# Nanobody variants against a Bacteroidota DUF1684 protein

The nanobody covers a surface of a Bacteroidota DUF1684 domain-containing protein where tyrosine-rich strands meet loops and helices bearing charged side chains. All structures and binding changes described here are computational predictions, not experimental observations.

Target sequence: MKHLLIVSFLLFNSISIAQEKTSITESRAAQDELNKEYTNPETTIFKPEDFKNFTGLEFYPIDEKFIVKARLIRTPNEKPFLMPTTTNRLPEYVKYGEAHFSIDGKDFVLSLFKSTQPYDEPGYEDYLFLPFTDLTSGDGSYGGGRYLDQRIPVGDTLTLDFNKAYNPYCAYNERYSCPIPPKENDLLIRIEAGVKEFHKN

Starting nanobody: DVQLVESGGGLVQAGGSLRLSCAASGFTFSDFNMYWGRQAPGKGREWVSGISSSGSTTAYASSVKGRFTISRDNAKNTLYLQMNNLKPEDTALYYCARDNSLPRKPDYWGQGTQVTVSS

Here is the predicted structure of the unmutated complex.
Amino acid sequence: MKHLLIVSFLLFNSISIAQEKTSITESRAAQDELNKEYTNPETTIFKPEDFKNFTGLEFYPIDEKFIVKARLIRTPNEKPFLMPTTTNRLPEYVKYGEAHFSIDGKDFVLSLFKSTQPYDEPGYEDYLFLPFTDLTSGDGSYGGGRYLDQRIPVGDTLTLDFNKAYNPYCAYNERYSCPIPPKENDLLIRIEAGVKEFHKN
Amino acid sequence: DVQLVESGGGLVQAGGSLRLSCAASGFTFSDFNMYWGRQAPGKGREWVSGISSSGSTTAYASSVKGRFTISRDNAKNTLYLQMNNLKPEDTALYYCARDNSLPRKPDYWGQGTQVTVSS
Repeated sequence: MKHLLIVSFLLFNSISIAQEKTSITESRAAQDELNKEYTNPETTIFKPEDFKNFTGLEFYPIDEKFIVKARLIRTPNEKPFLMPTTTNRLPEYVKYGEAHFSIDGKDFVLSLFKSTQPYDEPGYEDYLFLPFTDLTSGDGSYGGGRYLDQRIPVGDTLTLDFNKAYNPYCAYNERYSCPIPPKENDLLIRIEAGVKEFHKN
Repeated sequence: DVQLVESGGGLVQAGGSLRLSCAASGFTFSDFNMYWGRQAPGKGREWVSGISSSGSTTAYASSVKGRFTISRDNAKNTLYLQMNNLKPEDTALYYCARDNSLPRKPDYWGQGTQVTVSS
């Protein structure tokens, strides 16, 4: 009885530790999937002349430093607001909560947003929008900022994987109307992860 | 299946008026923000005007502000665009669209109704 319980405890801890090591594989898979979308002529958002010369998205090297755990603090008393875009369109969002995290011993906060209308896509009912800028914006990455896709967690912990950061469609084709990252989501650090600035040519 | 069917287009002289309608089906219309867009010959799609799901908030492109009025009737599942003081530059295919708040998913849009403004 005693020896059986000790063995079970050790195996349980080993399984828990092993289950926490999948982050890099997920980062690479997300970048590969994004690149497939942009290189596929049936799904790409590029103008025909830009697509003709397009050979793939550029990414920063995948860096585990930019895969961080964040604590979600809910903000249920926030009111809906109209989020500015690159056009006159004003989609309505509400701040869902704040993701609190650290990089290199420095603390940061990013607000997460939820649409006030339902997401009419199967499996997206729990989607959270995370627009941001950082010190690479306009200096290695798109000047208008980048996005992360998040989901409402079961508990109060999120994984923010900045290697999954992608550009608004407006970085590639100005016909699109794209939310502008709110000022509160401007990070005073270089996030050298995720997609790089698009270069025509 | 989501369907958006535009009507009310036609040929009109400069300075005239038209009222466009968009009949919506296949979804809960009152839950969604809606907009009108247009596409002139040889040009890309242009956002024209948008309205919140309740109808309480509206927005317009600068080129149509003061001349066009967007509205909705949630009881009739219908979106409207009243176009006054029409100009030749307003000649386009006008389409209604359901705004999708997912950054990597397309909006739903109708086939459109042609508006032609003669000088």

Residues are numbered sequentially along each chain, not by an antibody convention. Each candidate carries replacements in the parent, the best binder so far.

## CDR3 and neighboring loops

The first candidate carries Ser101→Pro in CDR3, where serine hydrogen-bonds to target Tyr93 and Ser115 and rests against Tyr119. With proline, the binder is predicted to grip the target far better. The ring lies against target Ser115 and Tyr119 and may stiffen the loop in its bound shape, outweighing contacts lost elsewhere. This candidate becomes the parent.

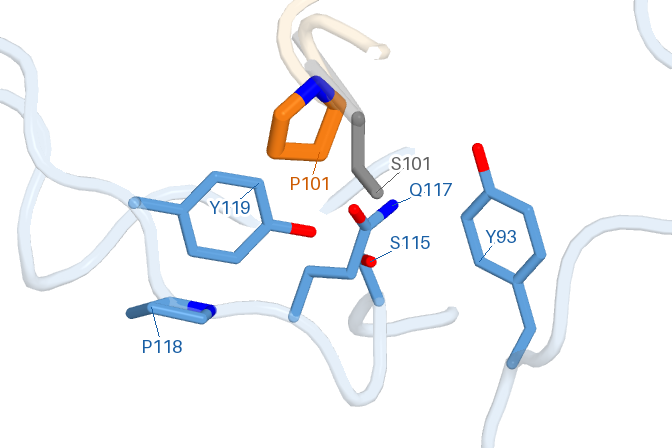
Ser101→Pro beside target Tyr93, Ser115 and Tyr119, with the old side chain gray, the new one orange and target residues blue. Only one of the repeated predictions is pictured each time, with dashes for its possible hydrogen bonds; the text counts only contacts that most of the models share.

Asn33→Ser alters a CDR1 contact with target Gln117, while Pro106→Glu alters a CDR3 position without a steady partner. What follows is enhanced predicted binding, and both replacements are carried forward. Ser33 adds a hydrogen bond to the target Leu90 backbone, and Glu106 forms a salt bridge with target Arg175 and a hydrogen bond with Tyr176. Either site could supply the gain.

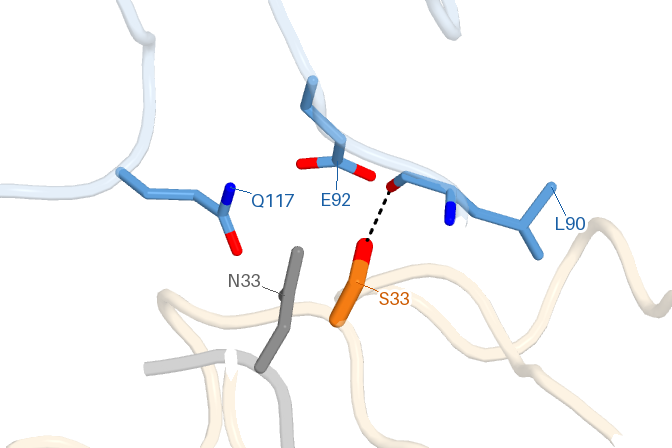
Asn33→Ser near target Leu90, Glu92 and Gln117.

Leu102→Asn and Arg104→Phe both fall in CDR3. The leucine lies against target Tyr119, Glu121, Tyr124 and Tyr127, and the arginine pairs with target Glu37 and Asp149. Once both are replaced, the modelled interaction is undermined. Asn102 hydrogen-bonds to target Glu121 but leaves Tyr124 and Tyr127, while Phe104 cannot form salt bridges. Both losses plausibly contribute.

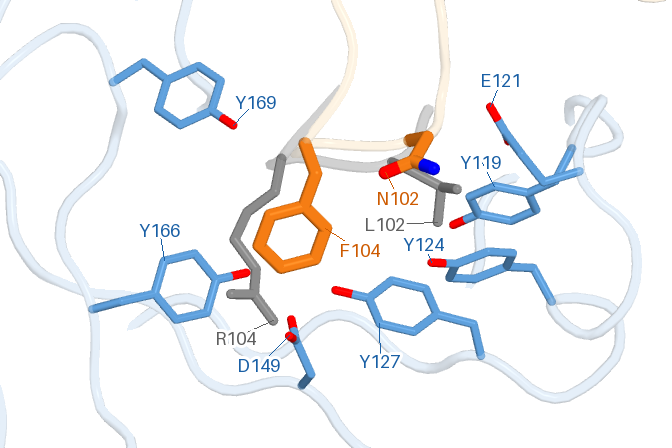
Leu102→Asn and Arg104→Phe among target Glu121, Tyr124, Tyr127 and Asp149.

Ser52→Tyr enlarges a CDR2 residue that only grazes target Leu82, Leu90 and Glu92. Predicted binding strength is lower than for the parent. Tyrosine meets target Leu82 and bonds to the Leu90 backbone, but binder Ser33 loses its own bond there, and binder Tyr35 and Trp47 lose packing. The ring probably crowds this target loop.

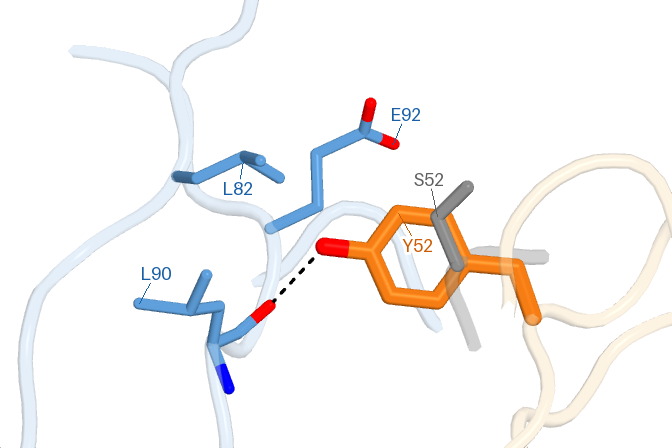
Ser52→Tyr beside target Leu82, Leu90 and Glu92.

Ser53→Asp in CDR2 accompanies Asp99→Leu in CDR3. The serine hydrogen-bonds to target Glu92, and Asp99 pairs with target Arg89 and bonds to Gln117. The computed verdict on binding is unfavorable. Leu99 exchanges polar contacts for packing against target Arg89 and Pro91, while Asp53 brings negative charge close to target Glu92. Repulsion is a plausible cause, although it is not isolated.

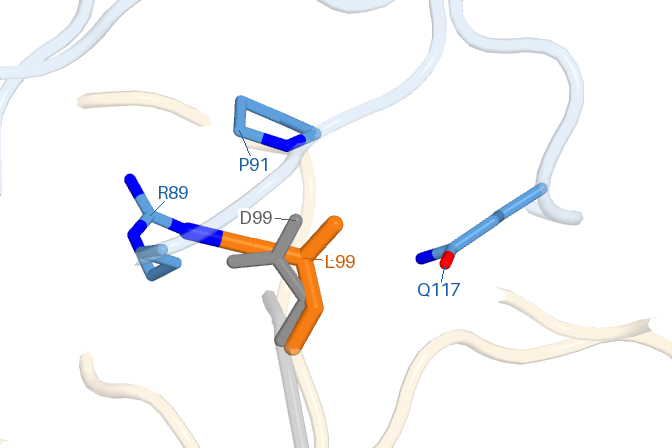
Asp99→Leu near target Arg89, Pro91 and Gln117.

Asp99→Ala changes the same partner of target Arg89, and Leu102→Phe changes the residue among the target tyrosines. In this candidate, predicted recognition is far poorer. Ala99 scarcely reaches target Arg89 or Gln117, and Phe102 keeps the tyrosines but loses target Glu121. Unfilled space at 99, an awkward fit at 102, or both may be responsible.

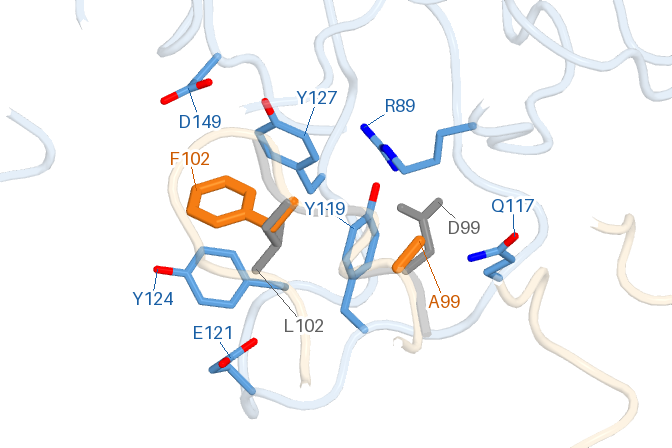
Asp99→Ala and Leu102→Phe with target Arg89, Gln117, Tyr119, Tyr124 and Tyr127.

Arg104→Lys exchanges one base for another at the position bridging target Glu37 and Asp149. With lysine, the binder is expected to grip less well. It retains the salt bridge to target Asp149 and the backbone bond to Tyr169 but loses Glu37. Arginine's broad guanidinium group seems better able to span both acids.

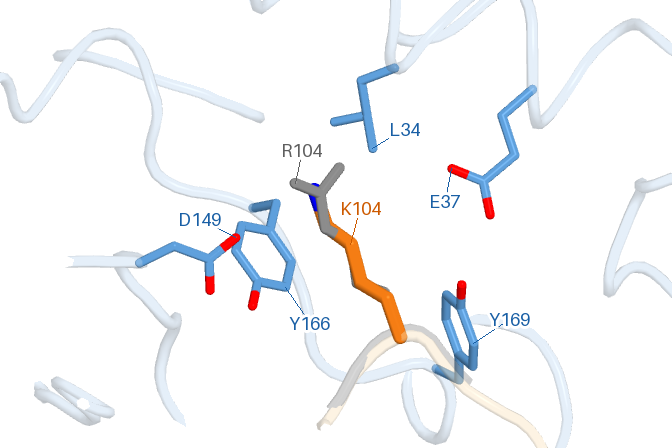
Arg104→Lys near target Glu37, Asp149, Tyr166 and Tyr169.

## Around the target's Arg89 loop

Ser33→Glu and Asp99→Glu replace residues that bond to target Leu90 and Arg89, respectively, and share target Gln117. The pair has essentially no net effect on predicted binding. Glu99 keeps the salt bridge, and Glu33 bonds to the backbone of target Glu92 instead of Leu90. Packing gains and losses elsewhere may balance, and the parent is retained.

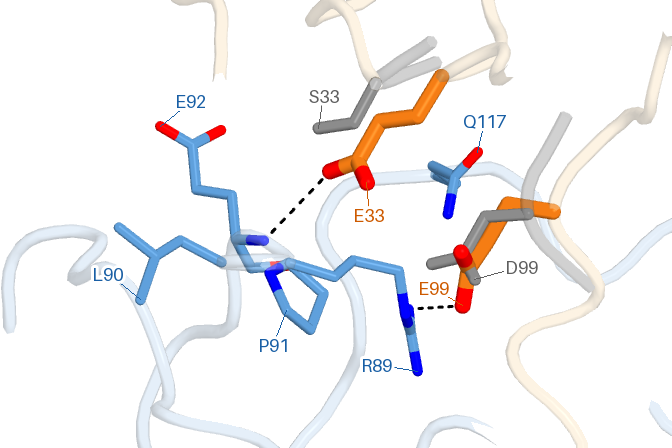
Ser33→Glu and Asp99→Glu beside target Arg89, Leu90, Glu92 and Gln117.

Ser52→Trp returns to the serine that brushes target Leu82, Leu90 and Glu92. Once it is made, the predicted interaction weakens. Tryptophan presses against target Leu82 and Glu92, but neighboring binder Ser53 loses its hydrogen bonds to Glu92. As with tyrosine, bulk appears to displace useful contacts.

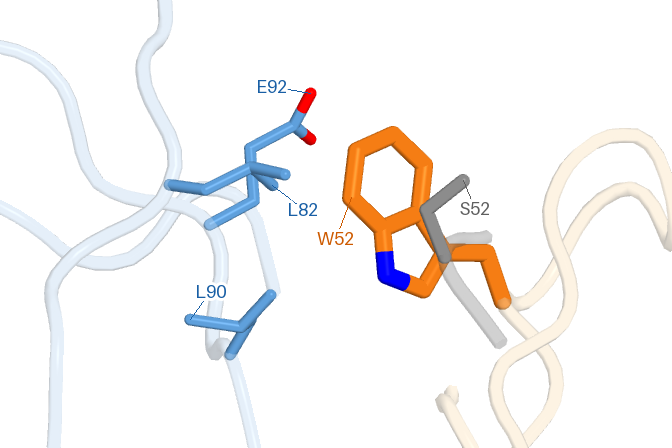
Ser52→Trp with target Leu82, Leu90 and Glu92.

Asp99→Trp, opposite target Arg89, is combined with Pro103→Leu, where proline sits against target Tyr127, Phe129 and Tyr147. Computed binding strength is far below the parent's. No reliable bound arrangement emerges, so contacts cannot explain the result.

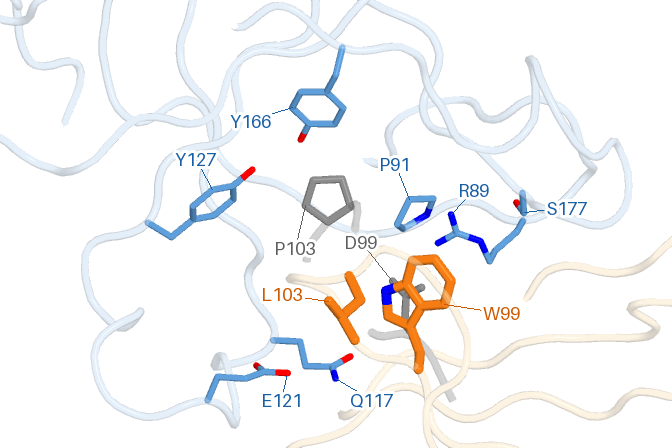
Asp99→Trp and Pro103→Leu drawn with target Arg89, Gln117, Tyr127 and Tyr166.

Asp99→Met alone replaces the aspartate that engages target Arg89 and Gln117. The predicted binding verdict is neutral, and the parent stands. Methionine lies along target Arg89 and Pro91, while binder Asn100 and Asp107 take up polar contacts with Arg89. Such compensation may make an acid at 99 dispensable.

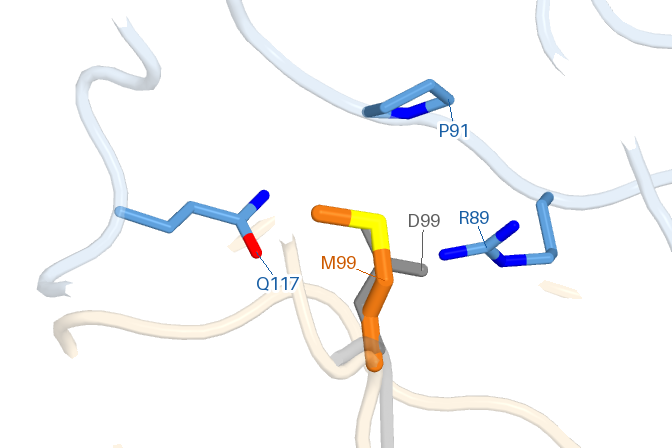
Asp99→Met beside target Arg89, Pro91 and Gln117.

## The CDR3 flanks, CDR1 and CDR2

Leu102→Tyr, among the target tyrosines, accompanies Tyr108→Leu, at a CDR3 residue that touches and hydrogen-bonds to target Asp120. Modelled recognition is poorer in this candidate. Tyr102 bonds to target Asp149 but leaves Tyr119 and Glu121, and Leu108 finds no lasting partner. Binder Ser53 also loses target Glu92, so several losses may contribute.

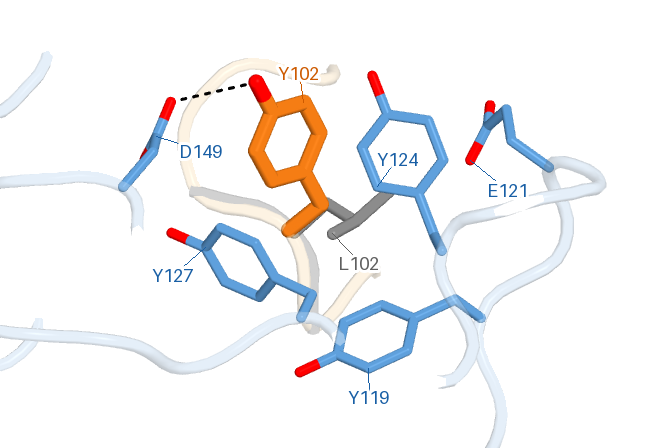
Leu102→Tyr among target Tyr119, Tyr124, Tyr127 and Asp149.

Ile51→Leu changes a CDR2 residue in marginal contact with target Leu90, and Glu106→Arg reverses the charge facing target Arg175 and Tyr176. With both, the predicted grip is weaker. Leu51 makes no steady contact, and Arg106 turns toward the backbone of target Thr43 and Thr44. Loss of the charge pair is a likely contributor.

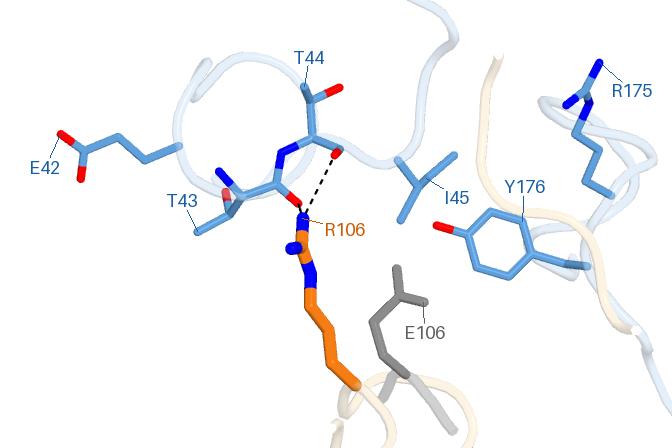
Glu106→Arg near target Thr43, Thr44, Arg175 and Tyr176.

The binder is next changed by Ser52→Lys, near target Leu82, and Glu106→Val, at the partner of target Arg175. A large impairment of predicted binding follows. Both new side chains make only glancing contact, the salt bridge disappears, and binder Ser33, Tyr35 and Trp47 lose contacts. Crowding at 52 may compound the missing charge at 106.

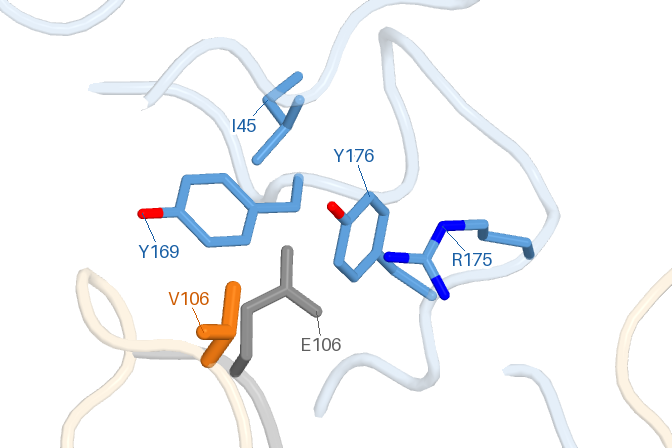
Glu106→Val with target Tyr169, Arg175 and Tyr176.

Phe32→Asn replaces a CDR1 ring resting on target Gln117 and Pro118, together with Arg104→Lys opposite target Glu37 and Asp149. Once both are made, the computed interaction is undermined. Asn32 bonds to target Gln117 but leaves Pro118, and lysine again misses target Glu37. Because lysine is unfavorable alone, the effect of Asn32 remains uncertain.

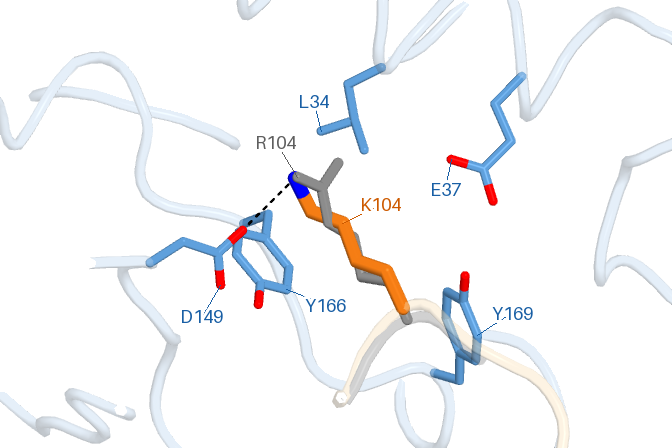
Arg104→Lys beside target Glu37, Asp149 and Tyr166.

Arg98→Glu and Asp99→Thr replace the CDR3 partners of target Asp120 and Arg89, respectively. Expected binding strength is lower than for the parent. Thr99 contacts target Arg89 and Pro91, and binder Asp107 takes over the salt bridge, as it does with methionine at 99. Glu98 faces the like charge of target Asp120, which seems the likelier cause.

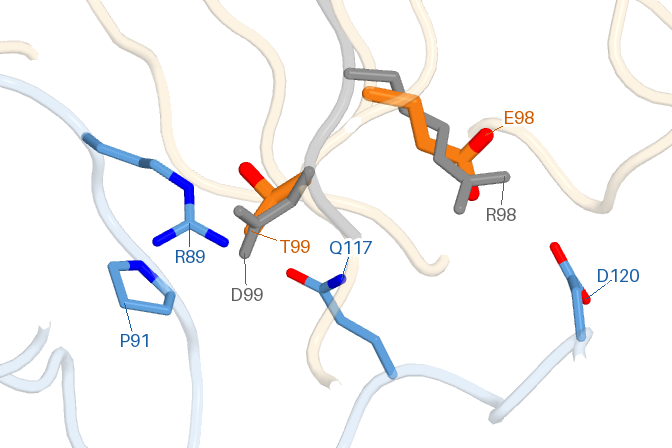
Arg98→Glu and Asp99→Thr near target Arg89, Pro91 and Asp120.

Tyr35→Phe and Ser52→Ala each remove a hydroxyl, one from a CDR1 ring against target Arg89 and one from the serine skimming target Leu82. The predicted binding verdict is favorable, and both are kept. Phe35 maintains the Arg89 contact, and Ala52 settles against Leu82. A small nonpolar group probably suits that leucine, although neither replacement is tested alone.

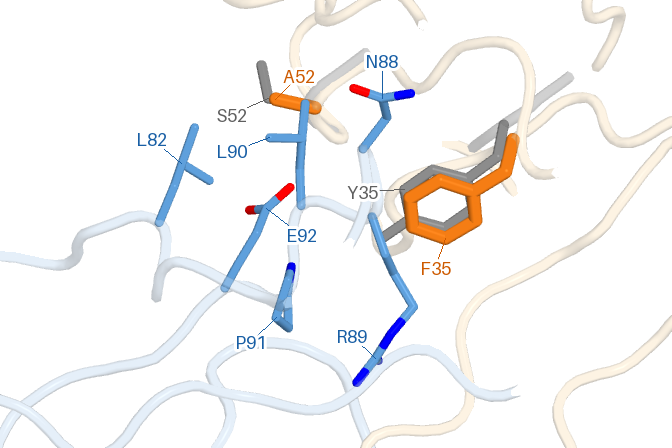
Tyr35→Phe and Ser52→Ala with target Leu82, Arg89 and Leu90.

## The interface as a whole

This last candidate is the best overall, with far better predicted binding than the start and a confidently modelled interface. It carries Asn33→Ser, Tyr35→Phe, Ser52→Ala, Ser101→Pro and Pro106→Glu.

Final nanobody: DVQLVESGGGLVQAGGSLRLSCAASGFTFSDFSMFWGRQAPGKGREWVSGIASSGSTTAYASSVKGRFTISRDNAKNTLYLQMNNLKPEDTALYYCARDNPLPRKEDYWGQGTQVTVSS

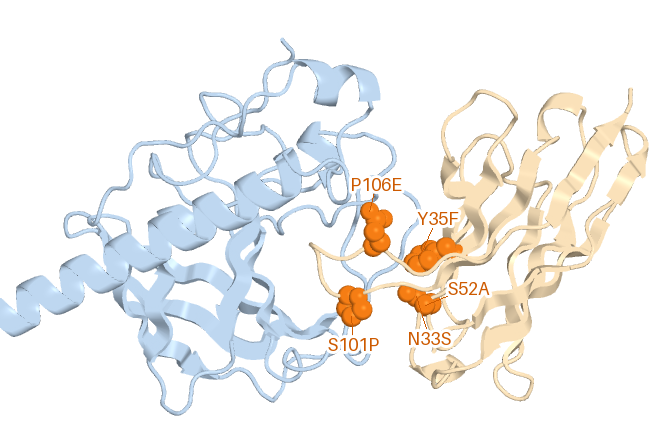
The final complex, with the target pale blue, the binder pale orange and side chains that differ from the start as orange spheres.

The predictions favor a nonpolar CDR3 segment, Pro101, Leu102 and Pro103, against the target's aromatic residues, with the clearest evidence for proline at 101. Around it they favor complementary charges: binder Arg104 between target Glu37 and Asp149, where lysine falls short, and, judging from paired replacements, binder Arg98 opposite target Asp120 and binder Glu106 opposite target Arg175.

Along the target's Arg89 loop, the preferred binder combines small residues at 33, 52 and 53 with phenylalanine at 35. Position 99 accepts aspartate or methionine, and also glutamate alongside Glu33. The predictions argue against large aromatic side chains at 52 and, less directly, against extremes of size at 99 or like charges facing target Glu92, Asp120 and Arg175.